# Nanobody variants against the UPF0342 protein BT9727_0768

The target is UPF0342 protein BT9727_0768 from Bacillus thuringiensis subsp. konkukian.

Target sequence: MTKNIHDVAYELQKAIAENDDFKTLKESYAAVQADAASKNLFDEFRTMQLSLQQKMMQGQEITEEDNQQAQEVVVRIQQDAKITKLMETEQRLNVVIGDVNKIIMKPLEELYSAQQQA

Starting nanobody sequence, numbered sequentially: QGQLVESGGGLVQPGGSLRLSCADAGSLFVFFMLGWYRQAPGKERELVARINIFDGTDYADFVKGRFTISRDNAKSTLYLQMNSLKPEDTAMYYCAKFWGGAFNEDDGYWGQGTRVTVSA

A model of the two together, with the target as the first chain:
Amino acid sequence: MTKNIHDVAYELQKAIAENDDFKTLKESYAAVQADAASKNLFDEFRTMQLSLQQKMMQGQEITEEDNQQAQEVVVRIQQDAKITKLMETEQRLNVVIGDVNKIIMKPLEELYSAQQQA
Amino acid sequence: QGQLVESGGGLVQPGGSLRLSCADAGSLFVFFMLGWYRQAPGKERELVARINIFDGTDYADFVKGRFTISRDNAKSTLYLQMNSLKPEDTAMYYCAKFWGGAFNEDDGYWGQGTRVTVSA
Repeated sequence: MTKNIHDVAYELQKAIAENDDFKTLKESYAAVQADAASKNLFDEFRTMQLSLQQKMMQGQEITEEDNQQAQEVVVRIQQDAKITKLMETEQRLNVVIGDVNKIIMKPLEELYSAQQQA
Repeated sequence: QGQLVESGGGLVQPGGSLRLSCADAGSLFVFFMLGWYRQAPGKERELVARINIFDGTDYADFVKGRFTISRDNAKSTLYLQMNSLKPEDTAMYYCAKFWGGAFNEDDGYWGQGTRVTVSA
């Protein structure tokens, strides 16, 4: 009997929620949010990241001032242990999620790759 | 064209060493997470090594201490020192940079690749 694709997806969701890196992510995120200095710095970094990402996507020039501001923010986040733990945990979990996405997309990738090679 | 240009590939005997470089002609190098990936003929592209903005590194299991990733933010250059090379390391090697946001679907920026051949 063919399994329902949504039932399987909910089992995956449960596995993600029980993943040790996800538990660490929740803890590290809460630690950042509870410390005003860390929270403000992390928000500044994320706001700058989104703004610069949008400038690049729209073909706008990244100025020398933009580069300098980015360097200054990165130096500050490198000195914040709570933010460092949060972002390294995000990286580990992102690997896991990326692997899952690759597995899910494999049938489509194989189909389109075969047509491209034909 | 990508903004990343790999170099340092070539033909080497088993047990040899190569140092790959990836120069980023773009902007905001310090702001990106960086990685080396490889693709052998007929195989899927796979992660070799990754370095975050905190210089924290992550290596694929097959590396087993043979490769070292590093970044030089002043030169906007990513490196991969490859030692004790094996025939199974033969592949096209790509550098990539990513914004690295929390589960942001970031396709990244990729170089054209540099070929490494380890002949038995």

All structures and effects described here come from computational prediction, not from measurement.

(1) The first candidate adds G101Y to the starting template, in which this CDR3 glycine has no stable contact with the target. Predicted binding is essentially unchanged, and the mutation is not kept. The tyrosine lies against target F42, F45, Q49, M87 and E90 and hydrogen-bonds to E90. Losses elsewhere, including the salt bridge from binder E44 to target K106, may offset these gains.

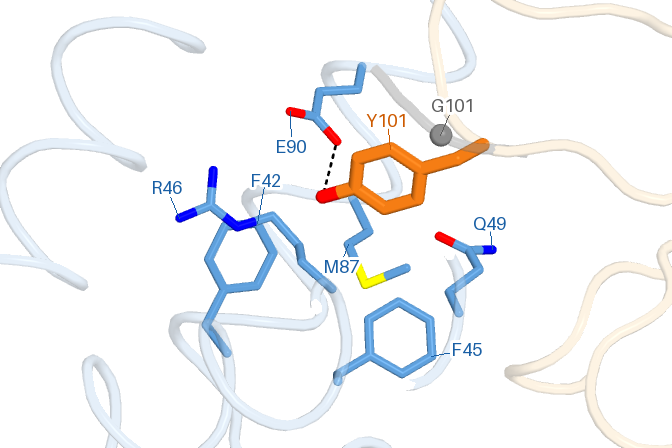
G101Y near target F42, F45 and E90, with the old side chain in gray, the new one in orange and target residues in blue. Dashes in these pictures mark polar contacts in a single prediction; the text follows the consensus of the predictions, so the two can differ.

(2) F54V+G100F changes a CDR2 phenylalanine that touches target I77, Q78, T84 and M87, and a CDR3 glycine with no steady partner. Predicted affinity increases greatly, and this candidate becomes the template. V54 retains the same neighbors. F100 meets target F42, F45, R46, M87 and E90, while its backbone hydrogen-bonds to R46 and Q49. Covering this largely hydrophobic helical patch plausibly explains the gain, although neither mutation is tested alone.

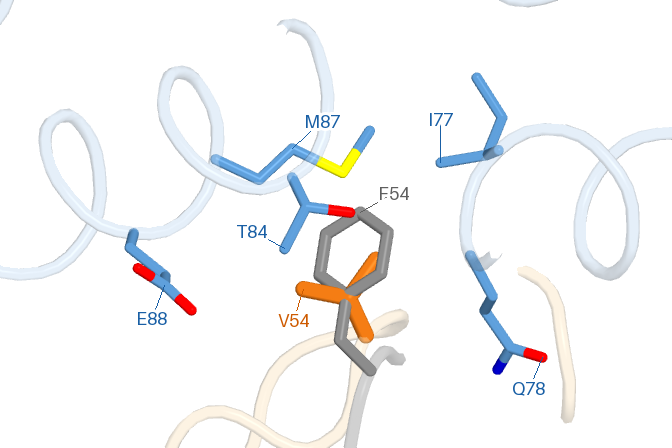
F54V beside target I77, Q78, T84 and M87.

(3) In N52D+D58N+F100Y, the two CDR2 residues being replaced both hydrogen-bond to target Q91, and F100 occupies the patch around target F45. The candidate ranks about level with the template, which stays. Y100 gains a hydrogen bond to target E90 but loses R46, D52 keeps only its backbone bond and packing with Q91, and N58 just grazes the surface. The gains and losses may cancel.

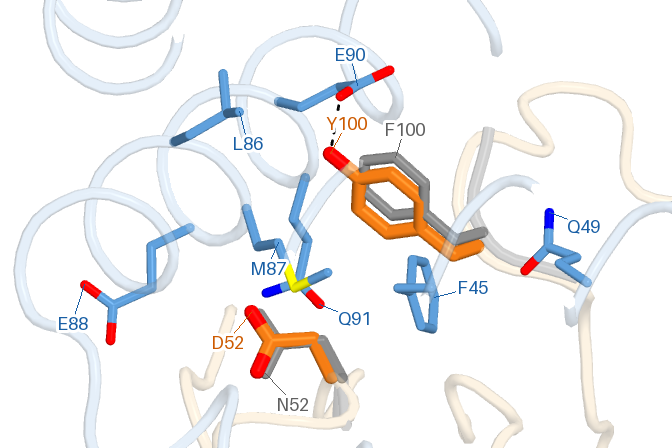
F100Y and N52D with target F45, Q49, E90 and Q91.

(4) F31N+V54T places polar residues at two sites: CDR1 F31 contacts target F45, M48, Q49, A70 and V74, and V54 contacts target I77, Q78, T84 and M87. This candidate is predicted to bind more weakly and is set aside. N31 hydrogen-bonds to the A70 backbone but gives up F45, M48 and Q49, while T54 loses I77 and M87. Poorer hydrophobic packing at either or both sites is the likely cause.

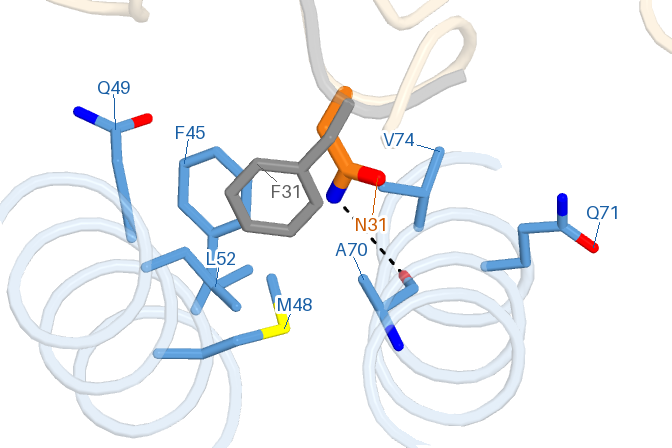
F31N among target F45, M48, A70 and V74.

(5) G56S replaces a CDR2 glycine whose backbone hydrogen-bonds to target Q91. Predicted affinity is slightly higher, so S56 enters the template. The backbone bond persists, and binder N52 trades a side-chain bond to Q91 for one to the backbone of target M87. A small adjustment of the loop may be responsible.

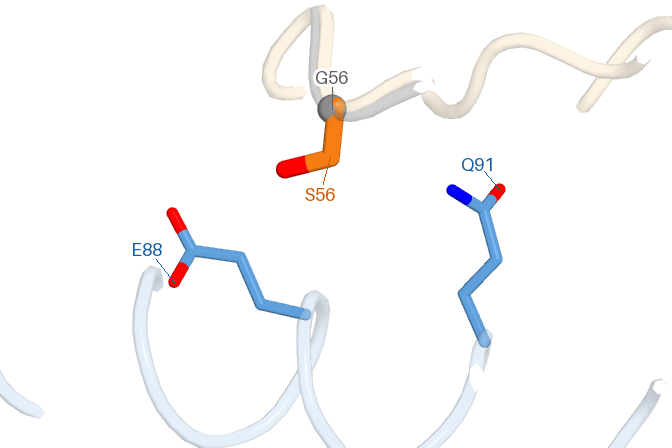
G56S next to target E88 and Q91.

(6) F31L+D55G+D58N alters F31, which rests on the surface around target F45 and M48; D55, which grazes target Q78; and D58, which hydrogen-bonds to target Q91. The candidate ranks slightly better, and all three mutations are carried forward. L31 holds target F45, M48 and A70, G55 has no stable contact, and N58 shifts to target V95. Leucine seems to preserve packing that asparagine loses at position 31, but the individual contributions cannot be separated.

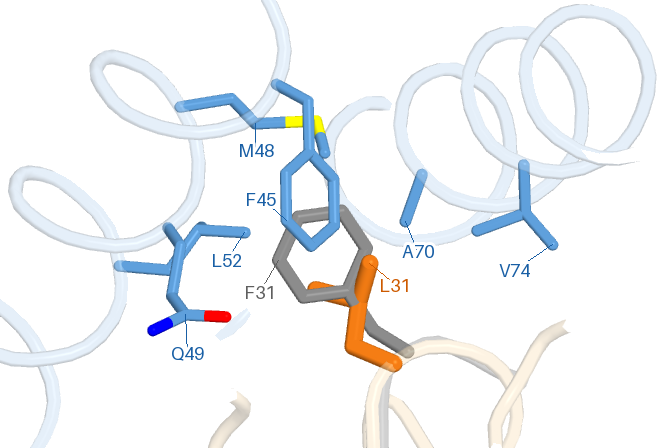
F31L with target F45, M48, A70 and V74.

(7) V54R+T57L changes the valine lying against target Q78, T84 and M87, along with a CDR2 threonine in marginal contact with target Q91. Predicted binding is reduced, and the template is retained. R54 forms a salt bridge with target E88 but leaves Q78 and M87, while L57 remains peripheral. A long, charged side chain probably suits this site poorly, though an effect of T57L cannot be excluded.

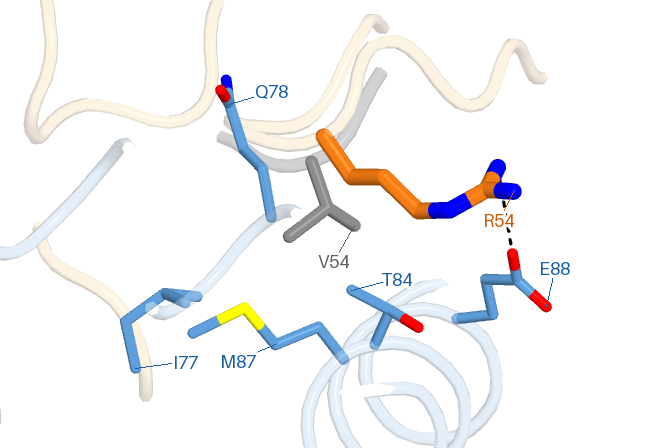
V54R near target Q78, T84, M87 and E88.

(8) V54L alone enlarges the same residue facing target Q78, T84 and M87. Predicted affinity decreases, so valine stays. Leucine reaches the same partners, but binder L31 loses target F45 and binder E44 loses its salt bridge to target K106. The longer side chain may shift how the nanobody sits on the target.

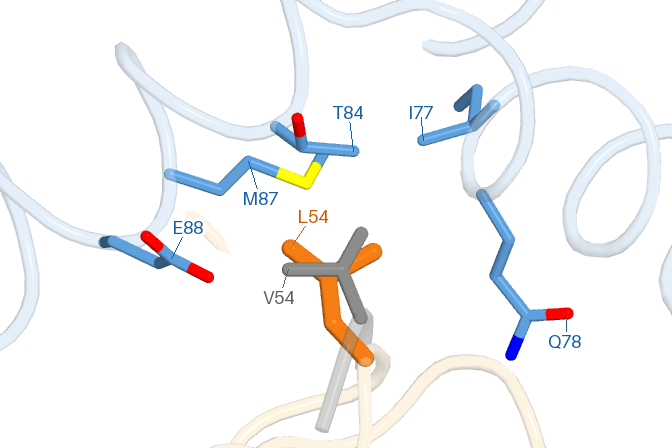
V54L beside target I77, Q78, T84 and M87.

(9) I53P+F100Y pairs a change to CDR2 I53, which touches target F45 and M87 and makes a backbone hydrogen bond to Q78, with one to F100 on the adjoining patch. The ranking hardly moves, and neither mutation is adopted. P53 keeps Q78 and M87 but loses F45. Y100 again exchanges target R46 for a hydrogen bond to E90, possibly an even trade.

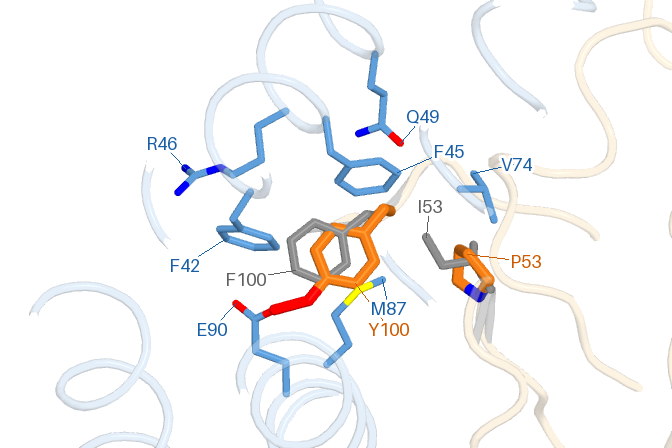
F100Y and I53P with target F42, F45, R46, M87 and E90.

(10) A102T modifies a CDR3 alanine that hydrogen-bonds through its backbone to target N94. Predicted affinity is about the same, and the template keeps alanine. Threonine makes the same bond, consistent with an interaction that depends little on the side chain.

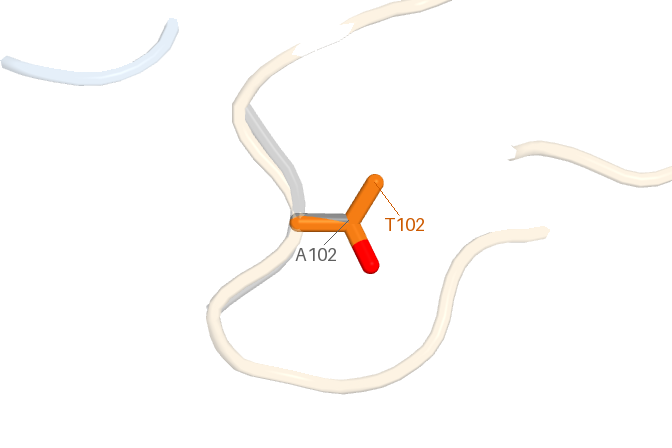
A102T, with no target residue near enough to be drawn.

(11) F100L removes the aromatic ring from the residue that contacts target F42, F45, R46, M87 and E90. Predicted binding is effectively unchanged, and F100 remains in the template. Leucine keeps only the packing against F45 and the backbone bond to target Q49. These may be the interactions that matter most here, but the contacts do not explain why the other losses cost so little.

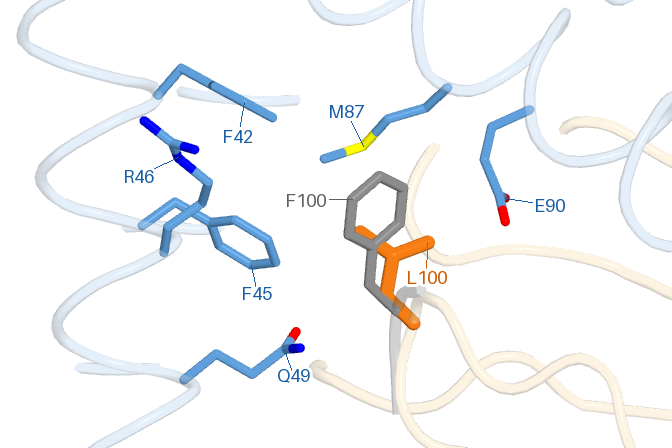
F100L against target F42, F45, Q49 and M87.

(12) M33S shortens a CDR1 methionine that only brushes target E90 and N94. The candidate is predicted to bind slightly more tightly and becomes the template. S33 has no steady contact of its own, but hydrogen bonds appear from binder N58 to target Q91 and from the binder G101 backbone to target E90. Removing bulk may let the neighboring loops settle closer.

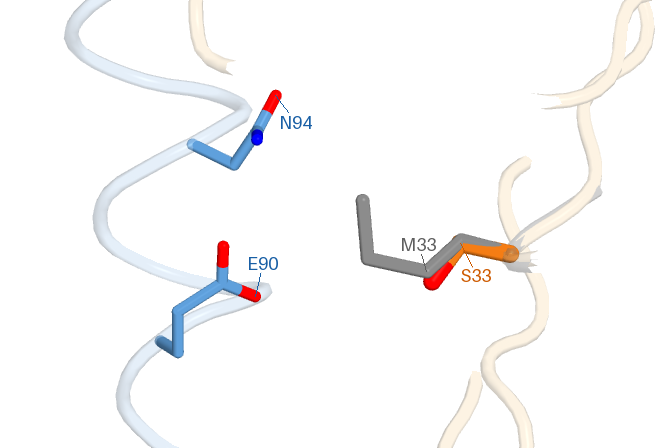
M33S near target E90 and N94.

(13) V54L+W99F+F103P changes the valine beside target Q78, T84 and M87, plus two CDR3 aromatics. W99 contacts target Q49, L52, Q53 and M56, and F103 contacts target E90, L93, N94 and I97, with a backbone bond to N101. The candidate ranks worse and is dropped. L54 adds target I77, F99 loses L52, and P103 retains only a faint contact with N94. The losses at position 103 probably contribute, although V54L is already unfavorable alone.

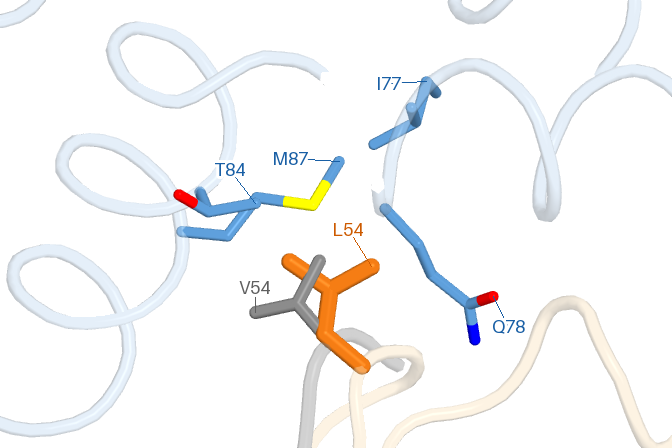
V54L with target I77, Q78, T84 and M87.

(14) V54L+F100Y+F103I alters the binder residues seated near target T84, F45 and L93, respectively. Predicted affinity is lower, and the template stands. L54 adds contact with target E88, and Y100 hydrogen-bonds to target E90 but loses the backbone bond to R46. I103 keeps target N94 and I97 while losing E90, L93 and N101. Because earlier candidates containing F100Y are neutral, V54L and F103I are the likelier causes.

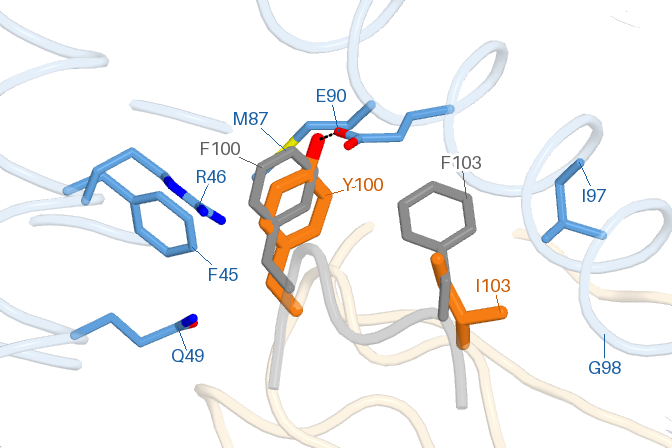
F100Y and F103I with target F45, R46, E90 and I97.

Candidate 12 is the best overall. It carries F31L+M33S+F54V+D55G+G56S+D58N+G100F, ranks far better than the starting nanobody, and has a confidently predicted interface.

Final sequence: QGQLVESGGGLVQPGGSLRLSCADAGSLFVLFSLGWYRQAPGKERELVARINIVGSTNYADFVKGRFTISRDNAKSTLYLQMNSLKPEDTAMYYCAKFWFGAFNEDDGYWGQGTRVTVSA

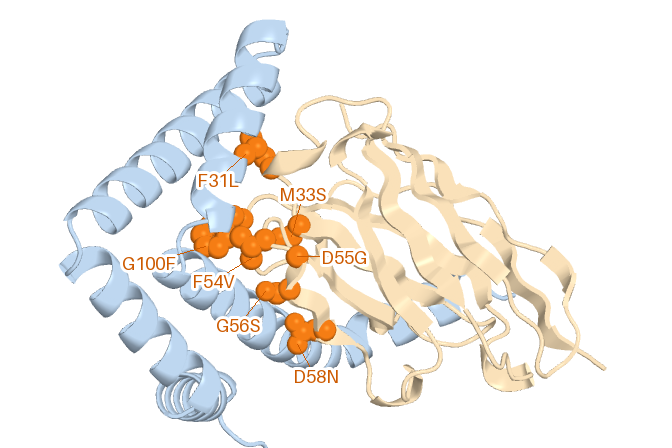
The final complex, with the target in pale blue, the binder in pale orange and side chains that differ from the start as orange spheres.

The predictions favor a binder that covers the hydrophobic helical surface around target F45 and M87, using binder positions 31, 53, 54 and 100. The largest gain comes with valine at 54 and phenylalanine at 100 together. Position 100 appears to need a substantial hydrophobic side chain, with leucine and tyrosine also tolerated, whereas position 54 prefers compact valine to leucine. Phenylalanine or leucine suits position 31. The best design also keeps binder L28 and V30 against target I62 and V74, W99 along target Q49 to M56, and F103 against target L93 and I97.

Around this core, CDR2 and CDR3 hydrogen-bond to target Q49, Q78, E90, Q91 and N94, often through the binder backbone, and serines at binder positions 33 and 56 each help slightly. Leucine at 54 is the clearest thing to avoid. Polar or charged residues at 31 or 54 and replacements of W99 or F103 are also disfavored, though only on evidence from combined mutations. Additional contacts, such as those from tyrosine at 101, do not necessarily raise predicted affinity.